The binder covers a broad surface of a nitroreductase domain-containing protein from Stenotrophomonas, taking in the N-terminal helix, an exposed strand edge, and helices and loops further along the chain. All structures here are computed, and each reported effect comes from a prediction rather than a measurement.

Target sequence: MHALSTLLWHTVCCQRTAESPMGFSLQQRPVPSAGAIHPVHLLVQLPLEGGQWARYNSMTHALDVLGHASTVLHGLCEEAGQVIRTEPGSLLLFVAEPAMTAAKYENPCSLVWRDAGVMQGALAIAAEALELNYCLLGITGDPWVGRLSEQCHLVGVGLAALGARP

Starting design, a 90-residue minibinder and the first lead: GKRIELEVDVDAKAALKRLKKYLEKNNIPKRQYRRIVKSFLKSVLRAAEKNGEDDDEEYEELKELLEELEDDDDDFDDYYGYPNDKNEKR

Here is the predicted structure of the unmutated complex.
């Protein structure tokens, strides 16, 4: 928990906000995003909380537990388990909400994937500084991510394993 | 739902030293190197301020280091956006 908290603080925690006409605030974070929109949400699987999933809230530096996500993401966890040989501390699931970027840009898809890559790279650099094992997996999170909400279109844009070094 | 508030440890000097070494080892260009180090320092200083630890010698040393970096890069290059991008709607 402490290592995860420090990692997120230095990469994805919101440092400043700005108003926008799009129905959400723009954010300045250590990691940049197109238009300062930050459409890539971070979901964390908490090993000490019975494998519950939580969404990182960048505005409050907190985890909001998602009660139904464990059921929805069960197949994802099974697929990740086939790739990961050791018990990880946490899983990091990158979930894009393209509609946020689409509010400002006509072709949001490439910007969303670029944002995902930038975030994932920033986490890798910060993890190295914090002596954490950080490994991107060859798993996007779909089709399970698409089932997380009936109200908004969500796209899986990556999965990483995070653990302490021996 | 349930909310889990997160805390941040402010033992930044060792992590900063490792970050610098890693960036140098990987030949990160000087501008990006400074930007990454500056961003890390800002988050460390914010953690100290949030925890009420912004009145000791270590905090002041890090603050001076940040000021040296900001003198060289005082614009908002860290703010990612596409003003005037033709992909932008109206």
């Amino acid at each position: 928990m402490h290592a995860l908290s420090t990692l997120l603080w230095h990469t994805v925690c919101c440092q400043r906000t700005a108003e926008s006409p799009m129905g959400f605030s723009l954010q300045q974070r250590p990691v940049p995003s197109a238009g300062a929109i930050h459409p890539v949400h971070l979901l964390v699987q908490l090993p000490l909380e019975g494998g519950q999933w939580a969404r990182y809230n960048s505005m409050t530096h907190a985890l909001d537990v998602l009660g139904h996500a464990s059921t929805v993401l069960h197949g994802l966890c099974e697929e990740a388990g086939q790739v990961i040989r050791t018990e990880p501390g946490s899983l990091l699931l990158f979930v894009a909400e393209p509609a946020m970027t689409a509010a400002k840009y006509e072709n949001p898809c490439s910007l969303v994937w670029r944002d995902a890559g930038v975030m994932q790279g920033a986490l890798a650099i910060a993890a190295e500084a914090l002596e954490l094992n950080y490994c991107l997996l060859g798993i996007t999170g779909d089709p399970w991510v698409g089932r997380l909400s009936e109200q908004c279109h969500l796209v899986g844009v990556g999965l990483a394993a995070l653990g302490a070094r021996p | 739902g349930k909310r889990i508030e997160l805390e941040v440890d402010v033992d930044a000097k060792a992590a900063l030293k490792r970050l610098k070494k890693y960036l140098e080892k990987n030949n990160i260009p000087k501008r990006q190197y400074r930007r990454i180090v500056k961003s890390f320092l800002k988050s460390v200083l914010r953690a100290a301020e949030k925890n009420g630890e912004d009145d000791d010698e270590e905090y002041e040393e890090l603050k001076e280091l940040l000021e040296e970096l900001e003198d060289d890069d005082d614009d908002f290059d860290d703010y990612y956006g596409y003003p005037n991008d033709k992909n932008e709607k109206r």

Mutations always refer to the binder.

## Trial 1: L6G/A47L

Binder Leu6 lies in a loop against target Met1, Ser5, Tyr56, His61, Ala62 and Leu63, while Ala47, in the second helix, touches target Trp9. Predicted binding falls sharply with L6G/A47L. The complex can no longer be modelled reliably. Glycine may empty a hydrophobic site and leucine may crowd Trp9, but their effects cannot be separated.

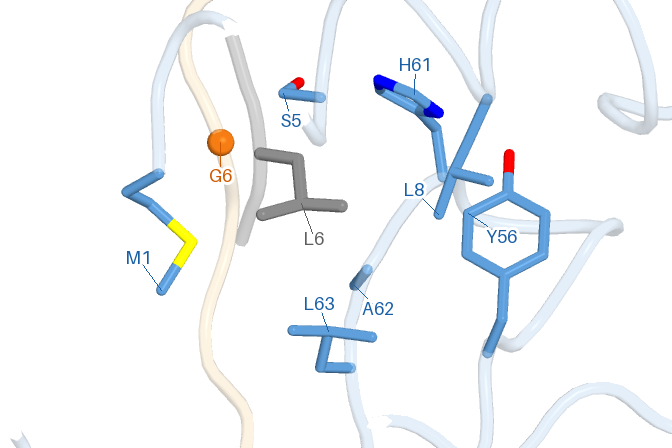
L6G near target Tyr56, His61 and Leu63, with the old side chain gray, the new one orange and target residues blue. Each close-up shows one of several predicted models, with close polar atoms joined by dashes; the description keeps to bonds found in a majority of the models.

## Trial 2: R3Q/R18Y

Binder Arg3, on the strand, forms a salt bridge with target Asp64. Arg18, in the first helix, forms another with target Glu131 and hydrogen-bonds to the Ala129 backbone. R3Q/R18Y is likely a setback. Gln3 retains a hydrogen bond to Asp64, but Tyr18 finds no lasting partner, so either lost charge pair could contribute.

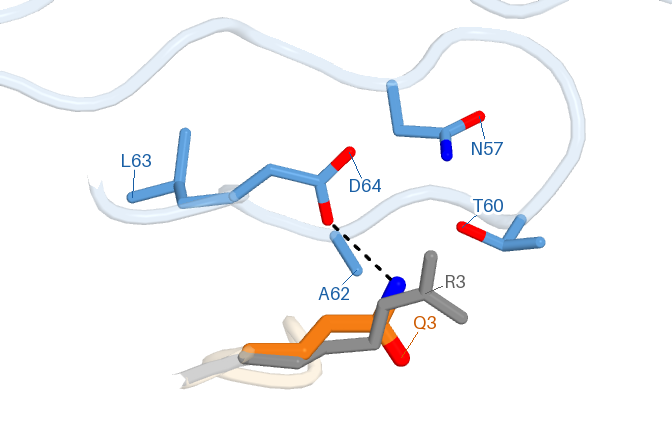
R3Q beside target Ala62, Leu63 and Asp64.

## Trial 3: V10Y

Val10, in a binder loop, makes no stable contact with the target. V10Y greatly increases predicted affinity and becomes the current lead. Tyr10 rests against target Thr6, His10 and Leu130 and hydrogen-bonds to His10. Its ring probably spans a gap that valine cannot, with the hydroxyl adding a polar anchor.

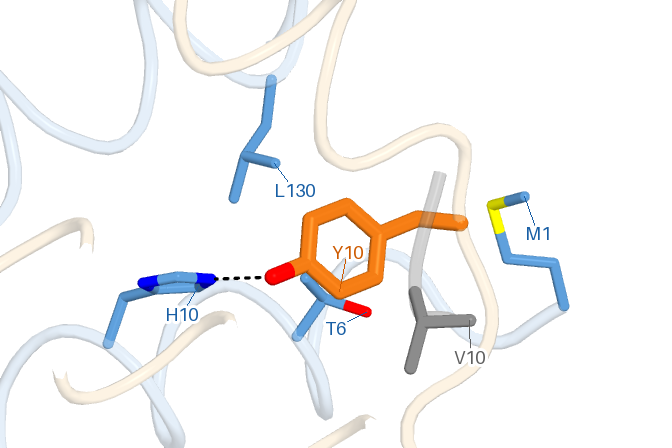
V10Y near target Thr6, His10 and Leu130, with the old binder overlaid on the new pose.

## Trial 4: F40L

Phe40, in the binder's second helix, touches target His10 and Ala129. With F40L, predicted binding moves downward. Leu40 keeps His10 but loses Ala129, suggesting that the smaller side chain cannot bridge the two target helices.

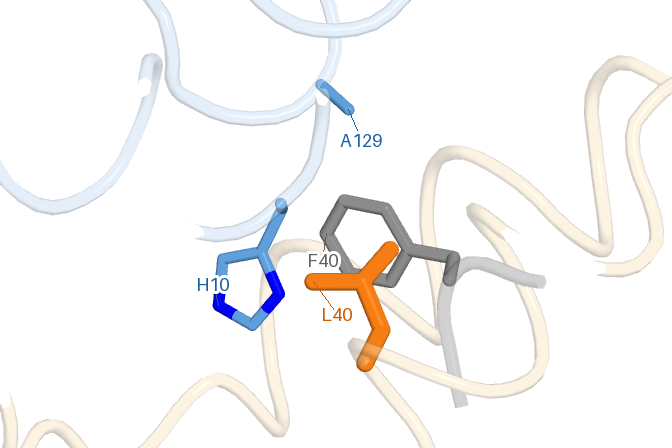
F40L with target His10 and Ala129.

## Trial 5: S43V/K50M

In the same helix, Ser43 touches target His10 and hydrogen-bonds with Trp9 and Gln15, while Lys50 lies against Trp9. S43V/K50M is likely a major setback. No reliable binding arrangement emerges. Valine lacks serine's hydroxyl and methionine lacks lysine's charge, and either difference could matter.

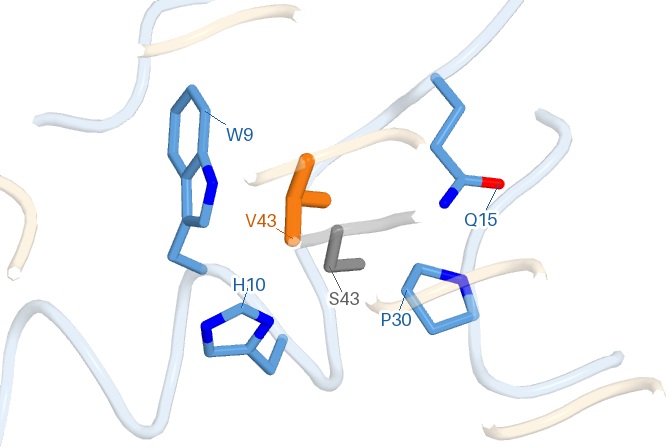
S43V near target Trp9, His10 and Gln15.

## Trial 6: Y22R

Tyr22, in the binder's first helix, leans on target Glu128. Y22R greatly decreases predicted affinity. Despite its complementary charge, Arg22 holds no contact, and binder Arg18 loses target Ala129. The aromatic ring may help seat this helix.

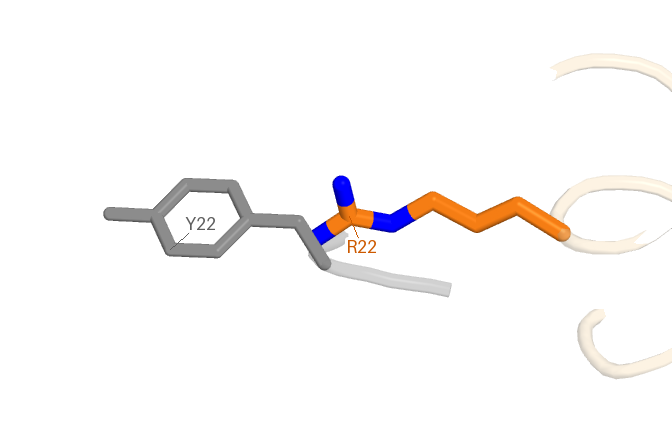
Y22R, with the old binder overlaid on the new pose and no target residue near enough to draw.

## Trial 7: I36L

Ile36, in the binder's second helix, touches target Ile125. Predicted binding is about level after I36L, and the current lead stays. Leu36 keeps that contact, which apparently tolerates either hydrophobic shape.

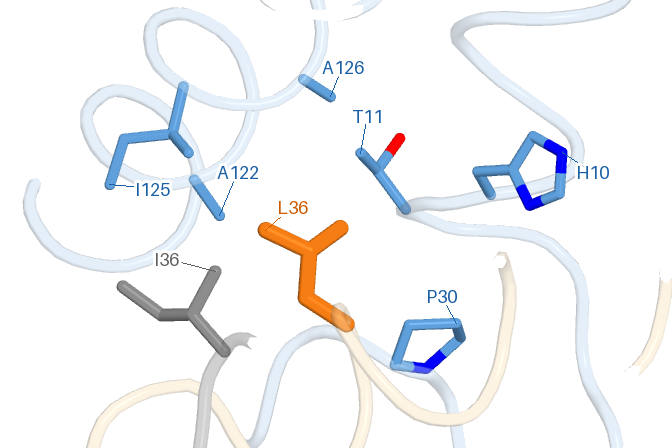
I36L near target Ala122, Ile125 and Ala126, with the old binder overlaid on the new pose.

## Trial 8: F40Y

F40Y adds a hydroxyl to the binder ring lying between target His10 and Ala129. It is likely a severe setback. Tyr40 touches only His10, and binder Tyr10 and Arg18 lose target Leu130 and Ala129, respectively. Alongside the leucine result, this suggests a snug site fitted to phenylalanine.

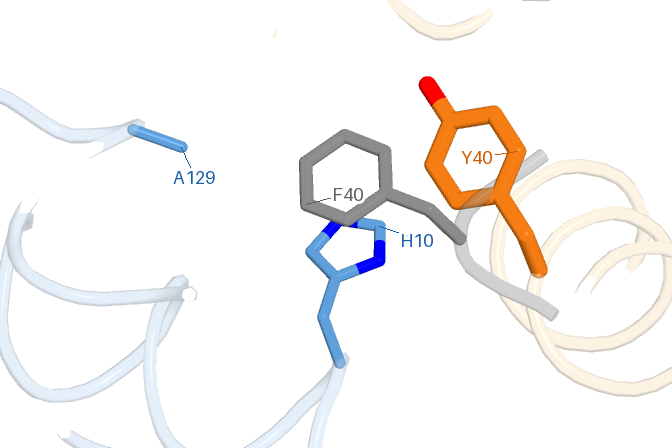
F40Y with target His10 and Ala129.

## Trial 9: S43N/D74Y

Binder Ser43 meets target Trp9, His10 and Gln15, whereas Asp74, in a loop, has no regular partner. Together, S43N/D74Y lowers predicted affinity steeply. Asn43 preserves serine's contacts, Tyr74 makes none, and binder Tyr10 loses target Leu130. These small differences do not explain so large a drop.

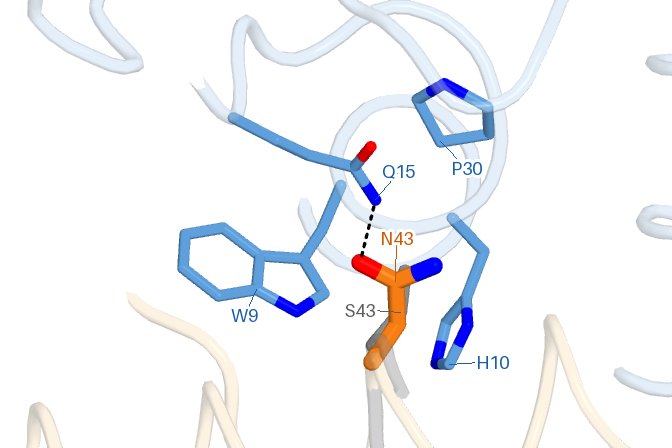
S43N near target Trp9, His10 and Gln15.

## Trial 10: D75H

Asp75, in the same binder loop, has no persistent target contact. D75H leaves predicted binding essentially unmoved and is not retained. His75 is also unengaged, so the negative charge seems dispensable.

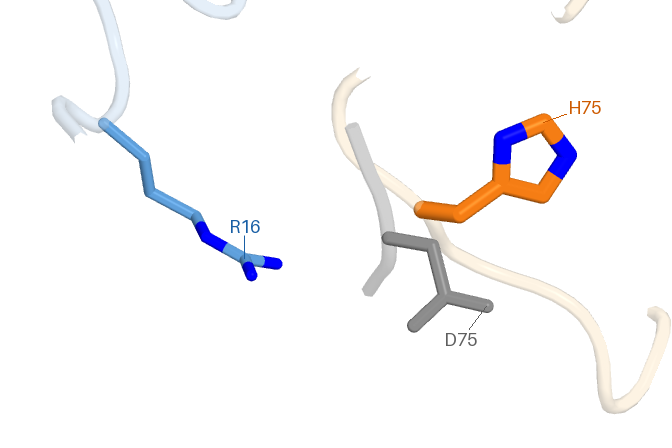
D75H near target Arg16.

## Trial 11: K2P/L19V

Near the binder's N-terminus, Lys2 forms a salt bridge with target Glu49 and pairs its backbone with Val65. Leu19, in the first helix, touches target Ala129. K2P/L19V is likely a step backward. Pro2 keeps Val65 but gives up the salt bridge, and the shorter Val19 no longer reaches Ala129. Either loss may be responsible.

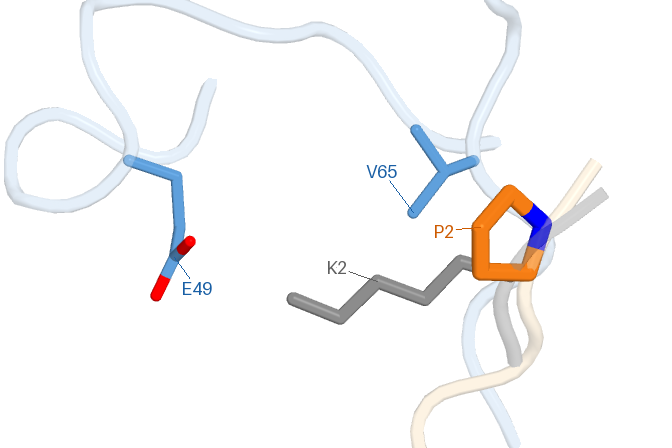
K2P with target Glu49 and Val65.

## Trial 12: Y22Q/D75F

Binder Tyr22 contacts target Glu128, while Asp75 is unengaged. Y22Q/D75F markedly decreases predicted affinity. Phe75 settles onto a wide target patch including Arg16, Thr17, Ala18 and Gln28, but Gln22 loses contact and binder Arg18 leaves target Ala129. The resemblance to Y22R points toward the missing tyrosine, without isolating it.

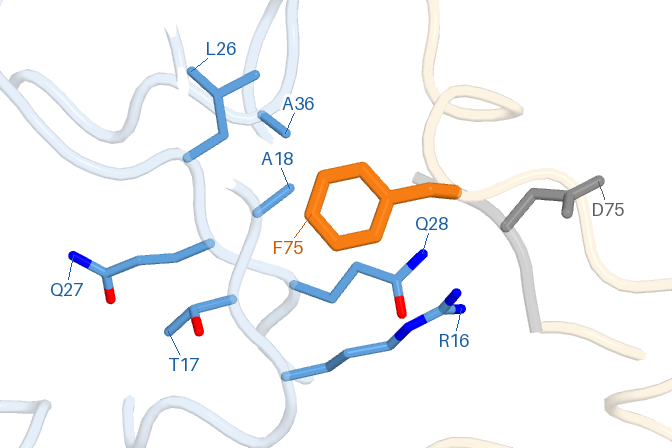
D75F with target Arg16, Thr17, Ala18 and Gln28.

## Trial 13: R18A

Binder Arg18 engages target Glu131 and the Ala129 backbone. Predicted binding declines with R18A. Ala18 touches nothing, and binder Tyr10, Leu19 and Tyr22 each lose a target contact, suggesting that arginine tethers this whole region.

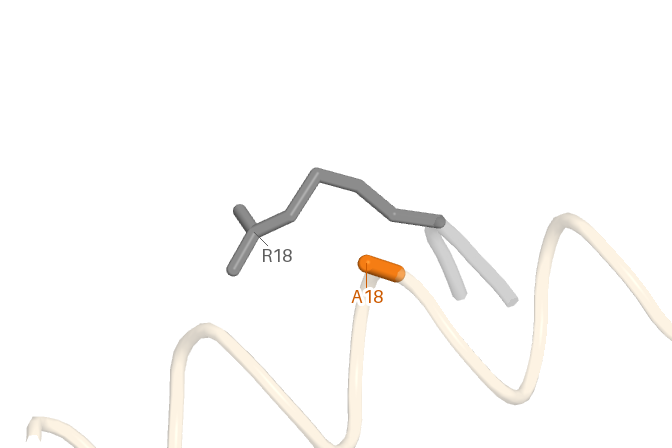
R18A, with the old binder overlaid on the new pose and no target residue near enough to draw.

## Trial 14: R18Y

R18Y, now on its own, replaces the same link to target Ala129 and Glu131. It is likely a large setback. Tyr18 makes no lasting contact, and the same neighbouring interactions vanish. Bulk apparently cannot substitute for arginine's flexible reach and positive charge.

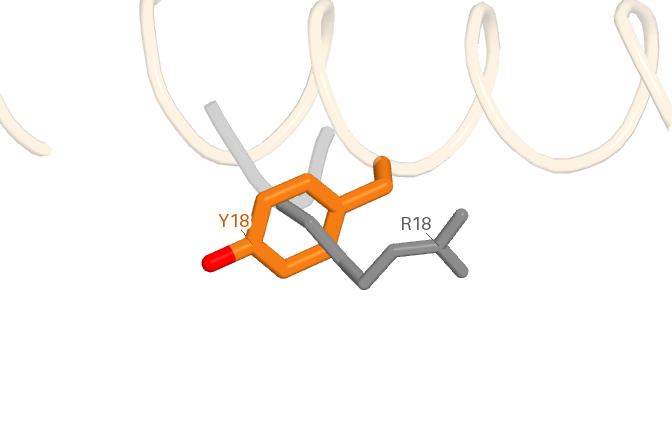
R18Y, with the old binder overlaid on the new pose and no target residue near enough to draw.

## Trial 15: D74P

Binder Asp74 sits in a loop without a settled target partner. D74P does not appreciably alter predicted affinity, and the current lead is unchanged. Pro74 likewise makes no contact, so this loop position seems to tolerate a stiffer backbone.

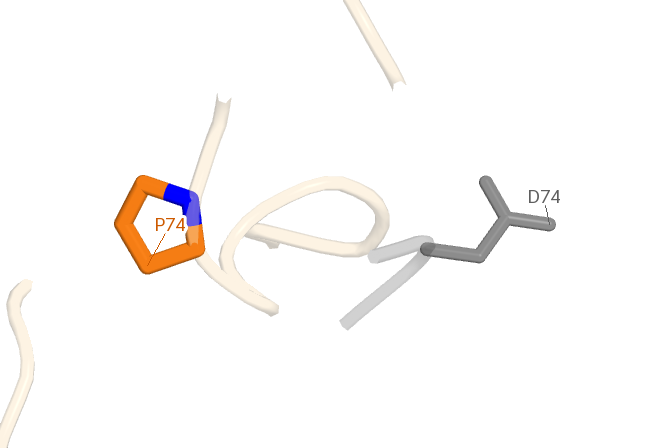
D74P, with the old binder overlaid on the new pose and no target residue near enough to draw.

## Trial 16: R3I/D75S

Binder Arg3 touches target Ala62 and pairs with Asp64, while Asp75 has no steady partner. Predicted binding rises with R3I/D75S, and both mutations join V10Y in the current lead. Ile3 only grazes target Ala62, Leu63 and Asp64, and Ser75 only brushes Arg16 and Gln28. These contacts do not explain the gain. Isoleucine's preference for strands may help, but neither mutation can be credited alone.

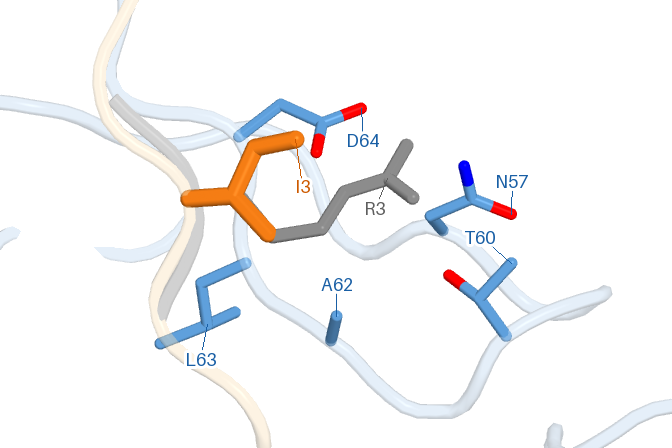
R3I beside target Ala62, Leu63 and Asp64.

## Trial 17: I28F/G81S

Ile28 and Gly81 occupy binder loops, and neither holds a target contact. I28F/G81S is likely a wash and is not carried forward. Phe28 reaches target Ile125 and Ser81 meets Gly35, a reminder that added contacts need not improve predicted binding.

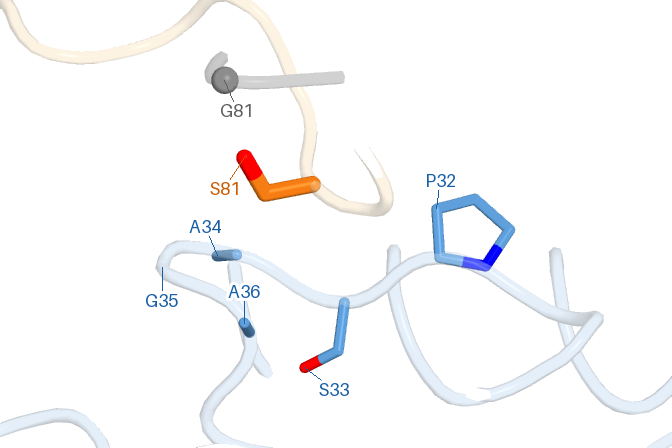
G81S near target Ser33, Ala34 and Gly35, with the old binder overlaid on the new pose.

## Trial 18: Y22I

Y22I replaces the binder ring that rests on target Glu128. Predicted affinity decreases substantially. Ile22 touches both Glu128 and Ala129, yet binder Phe40 loses Ala129. As with arginine and glutamine, the missing ring may disturb the surrounding packing.

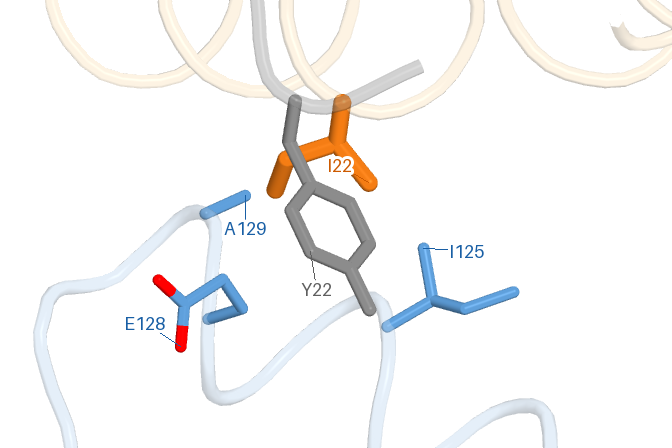
Y22I with target Ile125, Glu128 and Ala129.

## What the target favors

The best design carries R3I/V10Y/D75S. It is predicted to bind far better than the starting design, through a confidently modelled interface.

Final sequence: GKIIELEVDYDAKAALKRLKKYLEKNNIPKRQYRRIVKSFLKSVLRAAEKNGEDDDEEYEELKELLEELEDDDDSFDDYYGYPNDKNEKR

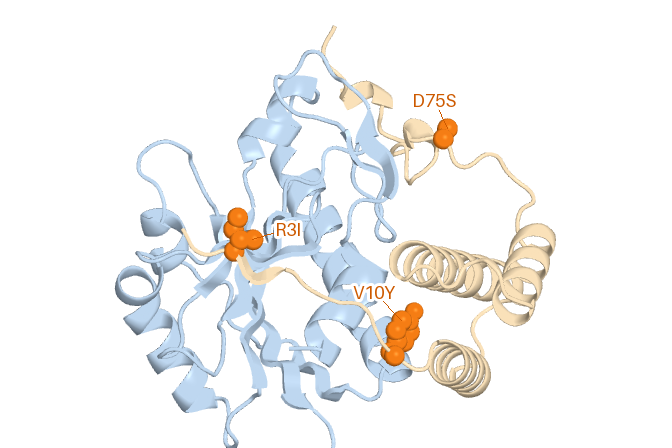
The final complex, with the target pale blue, the binder pale orange and the side chains changed by R3I/V10Y/D75S as orange spheres.

The predictions favor a close fit to the target helices bearing His10 and Ala129. On the binder, this means tyrosine at 10 to reach and hydrogen-bond with target His10, phenylalanine at 40 to bridge the helices, arginine at 18 to pair with target Glu131, and tyrosine at 22 beside target Glu128. Leucine and isoleucine serve about equally at 36.

Evidence from paired mutations is less direct, but supports keeping hydrophobic Leu6 and Leu19, small Ser43 and Ala47, and Lys2 and Lys50, and adding Ile3 with Ser75. The model also has binder residues 2, 4 and 6 hydrogen-bonding along the target's strand edge, Phe76 covering the patch around target Arg16 and Gln28, and residues 87 to 89 following target Lys104 to Asn107. Phe76 and that tail remain untested by mutation.

The predictions argue against shrinking Phe40 or adding a hydroxyl to it, removing the charge at 18, or giving up the ring at 22, even when the replacement offers a complementary charge or an extra contact.